# Nanobody variants against the sulfur relay protein TusD

The target is TusD, a component of the bacterial sulfur relay (sulfurtransferase) complex TusBCD.

Target sequence: MARFIFILGRDDNEAATRCFQFAKVAHDKNHQVDLFLVDGGVNWADSGRDLSVRTQTGDCPNDYLPYLVEKEVPTGV

Starting nanobody, numbered sequentially along the chain: QLQLVESGGGLVQAGGSMRLSCAASRNIGDYLLGWHRQAPGKQRELVAKIAFAVAIYADSVKGRFTISRDNTKNTVYLQMNSLKVEDTAVYYCAAFHFLDNERYWGQGTQVTVSS

Every structure and effect described here comes from computational prediction, not measurement.

## The CDR3 contact around target T75

Is the F98L variant predicted to be a poorer binder than the starting design? No, it is a better one. Binder F98 lies against target E72, V73, P74 and T75, whereas L98 forms a backbone-to-backbone hydrogen bond with T75. Binder L99 also reaches target F36, while binder L32 leaves target E72. Leucine may seat the loop so that the main chains can pair. This variant becomes the reference, the design on which further changes are made and judged.

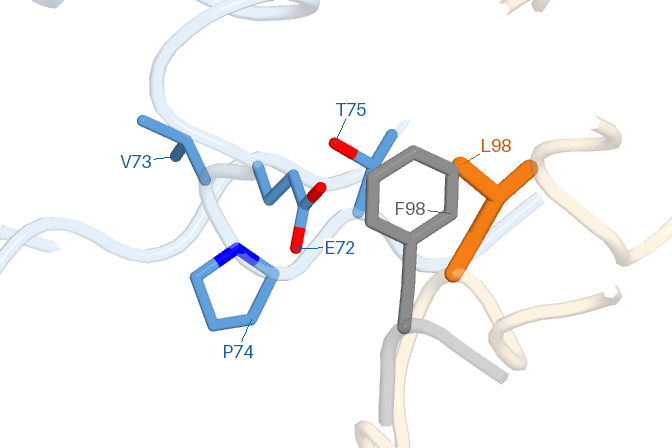
F98L beside target E72, V73, P74 and T75, with the old side chain gray, the new one orange and target residues blue. Only one of the repeated predictions is pictured each time, with dashes for its possible hydrogen bonds; the text goes by what most predictions agree on, which may be fewer bonds.

## Hydrophobic contacts in CDR2 and CDR3

Do F52P and A53R together reduce the binder's predicted hold on the target? Yes, greatly. In the reference, binder F52 nestles among target A45, L65, V69 and T75, and binder A53 meets target S47, R49 and L51. The variant cannot be placed reliably, so its contacts are unknown. Losing the ring or crowding position 53 could each be responsible.

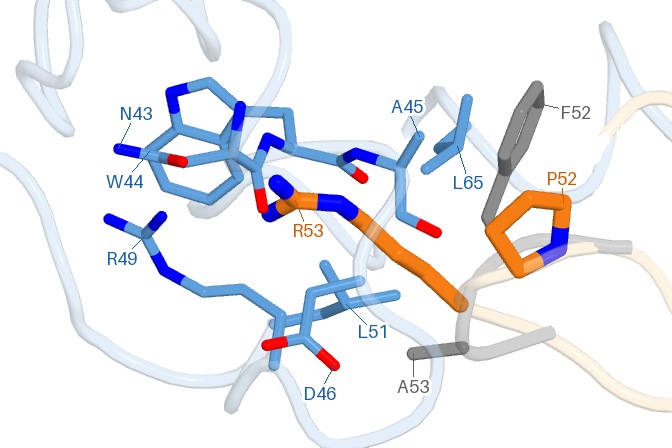
F52P and A53R, laid onto the reference pose, near target A45, R49, L51 and L65.

For predicted binding, is L98S with L99G an upgrade or a downgrade? A large downgrade. Binder S98 touches target P74 and bonds to the T75 backbone, replacing the main-chain pairing. Binder L99 covers target F36, P74, T75 and G76, but G99 keeps no stable contact. Removing both leucines probably costs nonpolar surface and loosens the loop.

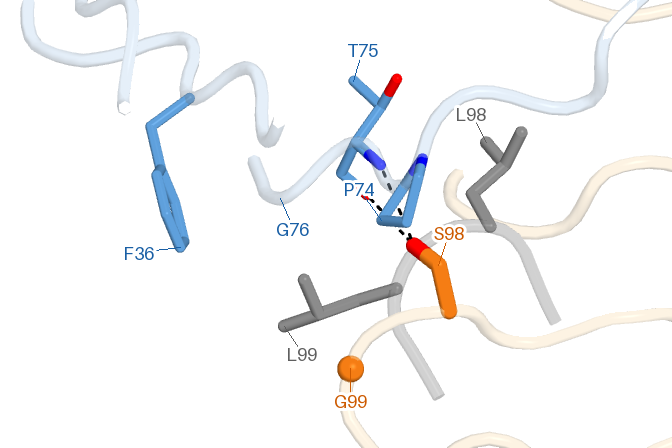
L98S and L99G with target F36, P74, T75 and G76.

Is the variant with F52I and L99I a poorer binder in the model? Yes, far poorer. Binder I52 keeps target A45, L65 and T75 but loses V69, and binder I99 loses target G76. Binder A53 leaves target S47 and R49, and the backbone bond from binder L98 to target T75 disappears. Isoleucine branches close to the backbone and may fit poorly at either position.

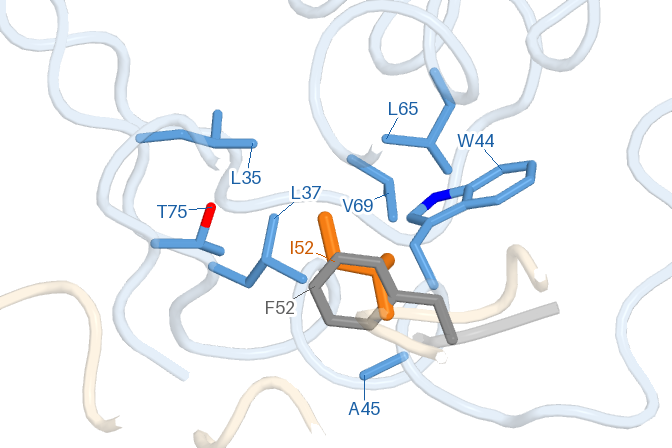
F52I among target W44, A45, L65, V69 and T75.

Does L98N weaken the expected hold on the target? Yes, sharply. Binder N98 rests on target P74 and T75 without leucine's backbone hydrogen bond, and binder F52 loses target A45. Asparagine is close to leucine in size, which suggests that size alone does not set the loop in place.

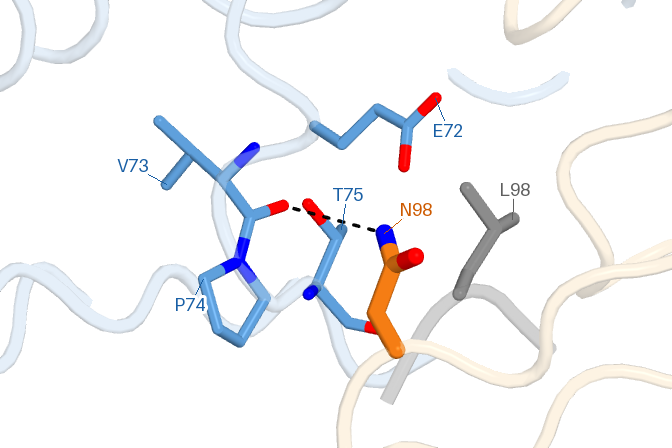
L98N beside target E72, V73, P74 and T75.

## Around target V69, E70 and E72

Is I56R an upgrade or a downgrade for modelled binding? A steep downgrade. In the reference, binder I56 lies against target V69 and E70. R56 forms a salt bridge with E70 instead, while binder K49, F52 and F96 lose packing against target E70, A45 and E72, respectively. The new charge pair apparently does not repay the disturbed packing.

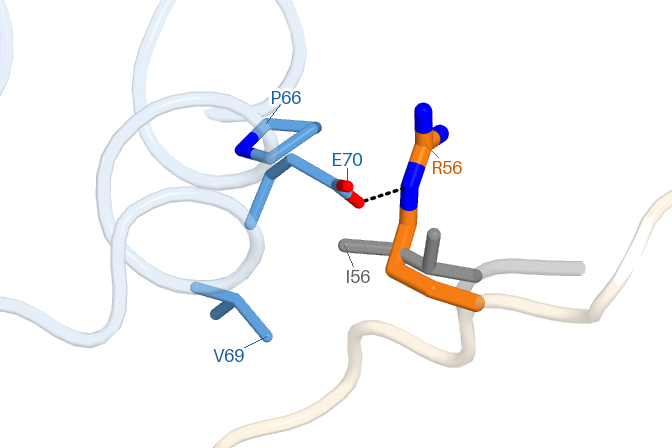
I56R near target P66, V69 and E70.

Do F52I and F96A together make a poorer predicted binder? Yes, a much poorer one. Binder I52 retains target A45 and L65 but not V69 or T75. Binder F96 leans on target E72, which A96 hardly reaches. A new hydrogen bond from binder N101 to the E72 backbone does not compensate. Two aromatic rings go at once, so their effects cannot be separated.

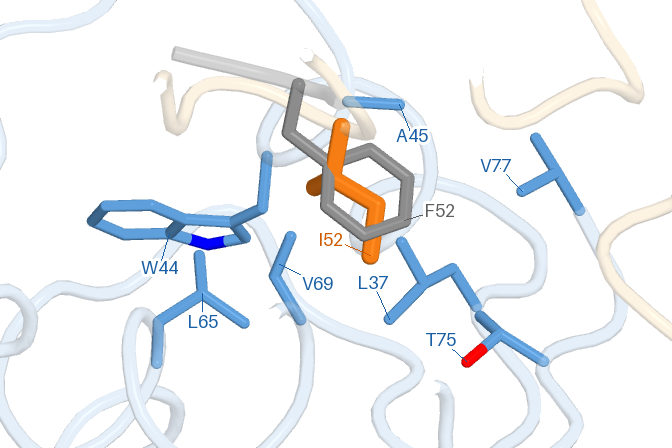
F52I with target L37, A45, L65, V69 and T75.

Does K49A loosen the binder's computed hold? Yes, severely. Binder K49 lies against target E70, hydrogen-bonds to its backbone and forms a salt bridge with target E72. Alanine's methyl group can make neither polar link, and the variant has no dependable position on the target. The lysine likely anchors CDR2 to this acidic patch.

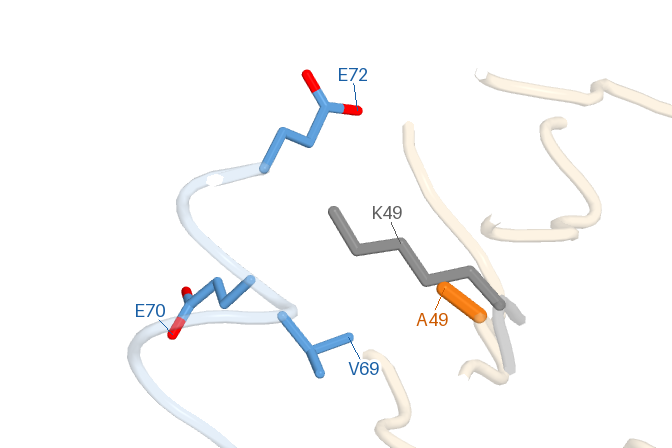
K49A beside target V69, E70 and E72.

## CDR3 along target E72 to T75

For expected binding, is L98H an upgrade or a downgrade? A major downgrade. Binder H98 contacts target P74 and T75, but the backbone pairing is gone and binder F96 loses target E72. A flat, polar ring seems a poor substitute for leucine's branched hydrocarbon.

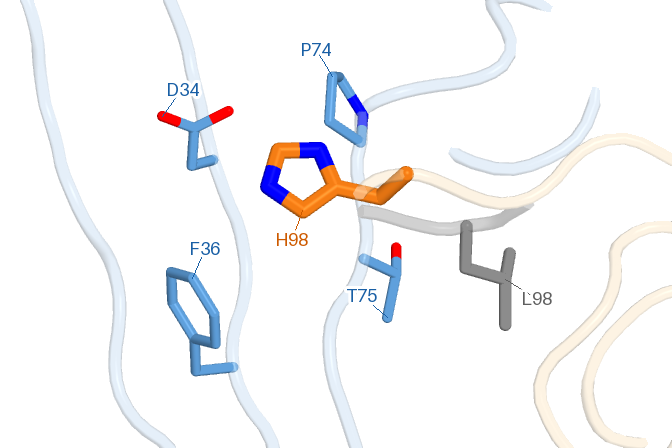
L98H, with the old binder laid onto the new pose, near target D34, F36, P74 and T75.

Is the variant with L98S alone predicted to be a poorer binder? Yes, it is poorer. Binder S98 trades the main-chain pairing for contact with target P74 and another kind of hydrogen bond to the T75 backbone. That bond may explain why serine costs less than asparagine or histidine. The loss is also smaller than with L98S and L99G together, which points to a contribution from binder L99.

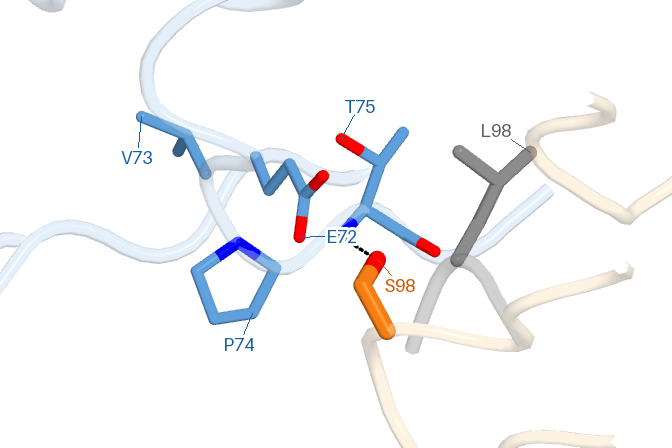
L98S beside target E72, V73, P74 and T75.

Does R103E reduce the modelled hold on the target? No, the hold is about the same. Binder R103 forms a salt bridge with target E72, whereas E103 has no lasting contact, and binder F96 also leaves E72. This salt bridge appears dispensable, perhaps because water competes for the charges. The reference keeps R103.

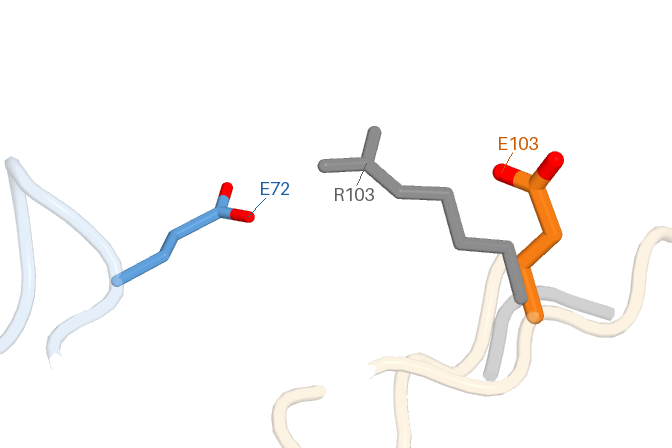
R103E with target E72.

## CDR2 against target L51 and L65

Is F52V with A53Y an upgrade or a downgrade in predicted binding? A large downgrade. No trustworthy arrangement of the complex emerges, so the new contacts cannot be read. Valine may be too short to span target A45, L65, V69 and T75 as binder F52 does, and tyrosine may be too bulky for alanine's place by target S47, R49 and L51.

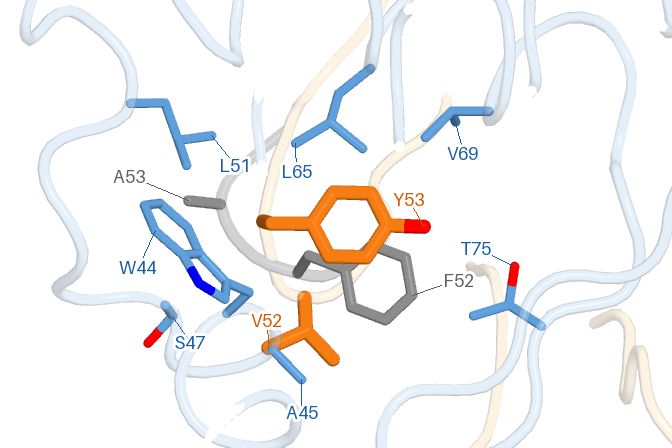
F52V and A53Y among target A45, S47, L51, L65 and V69.

Is the V54I variant expected to be a poorer binder? Yes, it is poorer. Binder I54 keeps valine's contacts with target L65, P66 and V69 and adds L51, but binder A53 loses target R49. The extra carbon may nudge the neighboring residue out of place. Touching more of the target need not mean fitting it better.

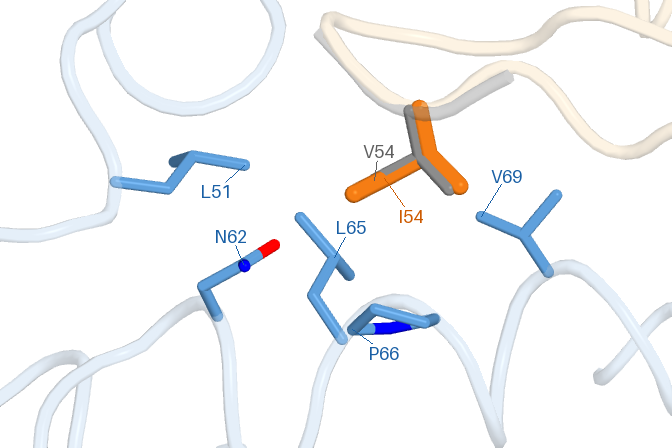
V54I near target L51, L65, P66 and V69.

## The target's E72 loop and neighboring helices

Does N101Q reduce the predicted hold? No, the hold becomes firmer. Binder N101 only grazes target E72, while Q101 hydrogen-bonds to its backbone and rests against target P74. Binder L98 also gains contact with E72. One more methylene group probably brings the amide within comfortable reach. This variant, carrying F98L and N101Q, becomes the reference.

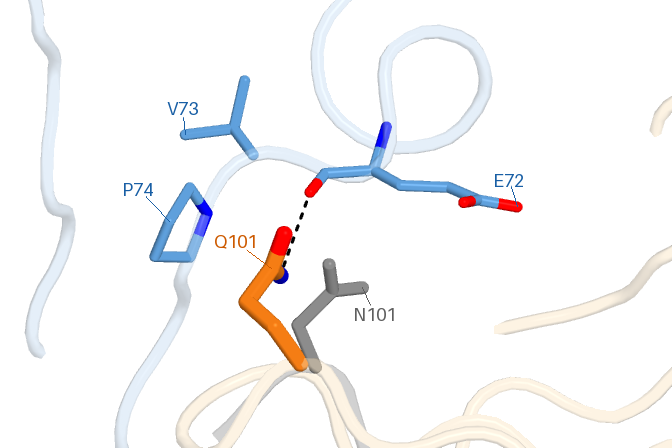
N101Q beside target E72, V73 and P74.

For computed binding, is F52Y an upgrade or a downgrade? Neither; it is roughly a sideways move. Binder Y52 keeps target A45, L65 and V69 but loses T75, and binder A53 leaves target R49. The ring seems to preserve the important packing, with no evident benefit from the hydroxyl. The reference keeps F52.

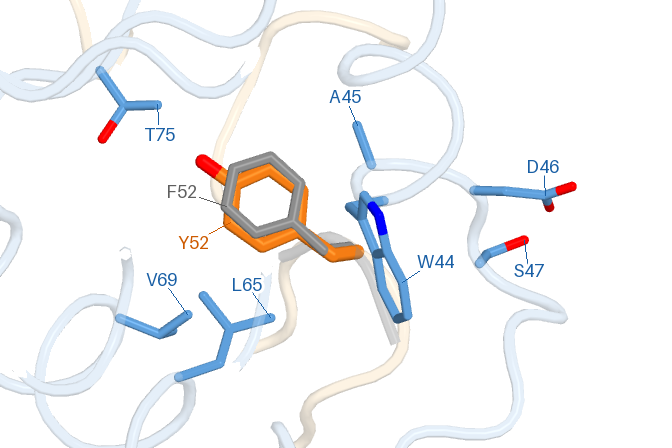
F52Y among target A45, S47, L65, V69 and T75.

Is the variant with I56L and F96L a poorer predicted binder than the reference? No, it is a better one. Binder L56 meets target V69 and E70 as isoleucine does, and binder L96 meets target E72 as phenylalanine does, while binder L98 loses its E72 contact. These contacts do not explain the gain, and neither change is tested alone. Both are carried forward.

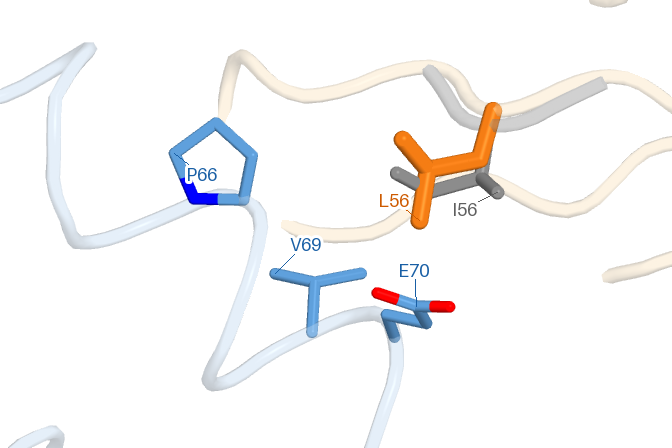
I56L near target P66, V69 and E70.

## The whole interface

The best design combines I56L, F96L, F98L and N101Q, and is predicted to bind far better than the starting nanobody.

Its sequence: QLQLVESGGGLVQAGGSMRLSCAASRNIGDYLLGWHRQAPGKQRELVAKIAFAVALYADSVKGRFTISRDNTKNTVYLQMNSLKVEDTAVYYCAALHLLDQERYWGQGTQVTVSS

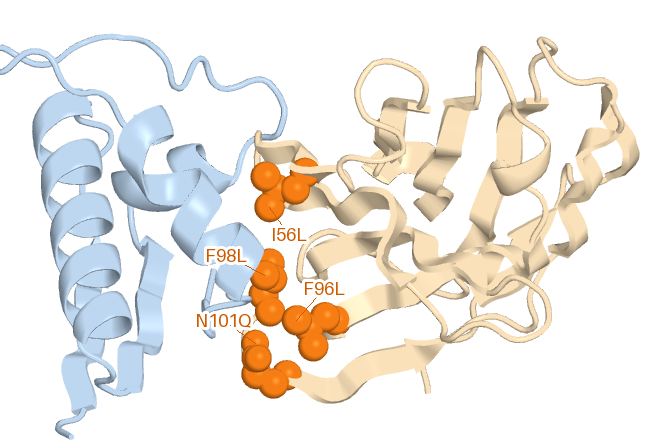
The whole final complex, with the target pale blue, the binder pale orange and the side chains that differ from the start as orange spheres.

In CDR2, the predictions favor lysine at binder position 49, linking to the backbone of target E70 and the charge of E72. They favor an aromatic ring at 52, either phenylalanine or tyrosine, against target A45, L65 and V69. Compact nonpolar side chains complete this side: alanine at 53, valine at 54 and leucine at 56.

In CDR3, they favor leucines at binder positions 98 and 99, both of which pair their backbones with target T75 in the best design, and glutamine at 101 to reach the backbone of target E72. Leucine at 96 is favored jointly with leucine at 56. Position 103 tolerates a reversed charge.

The predictions argue against removing binder K49, placing arginine at 56, enlarging 54 to isoleucine, or using a polar or aromatic side chain at 98. Every variant without an aromatic ring at 52, with a bulky residue at 53 or without leucine at 99 also fares much worse, although each carries a second change that may share the blame.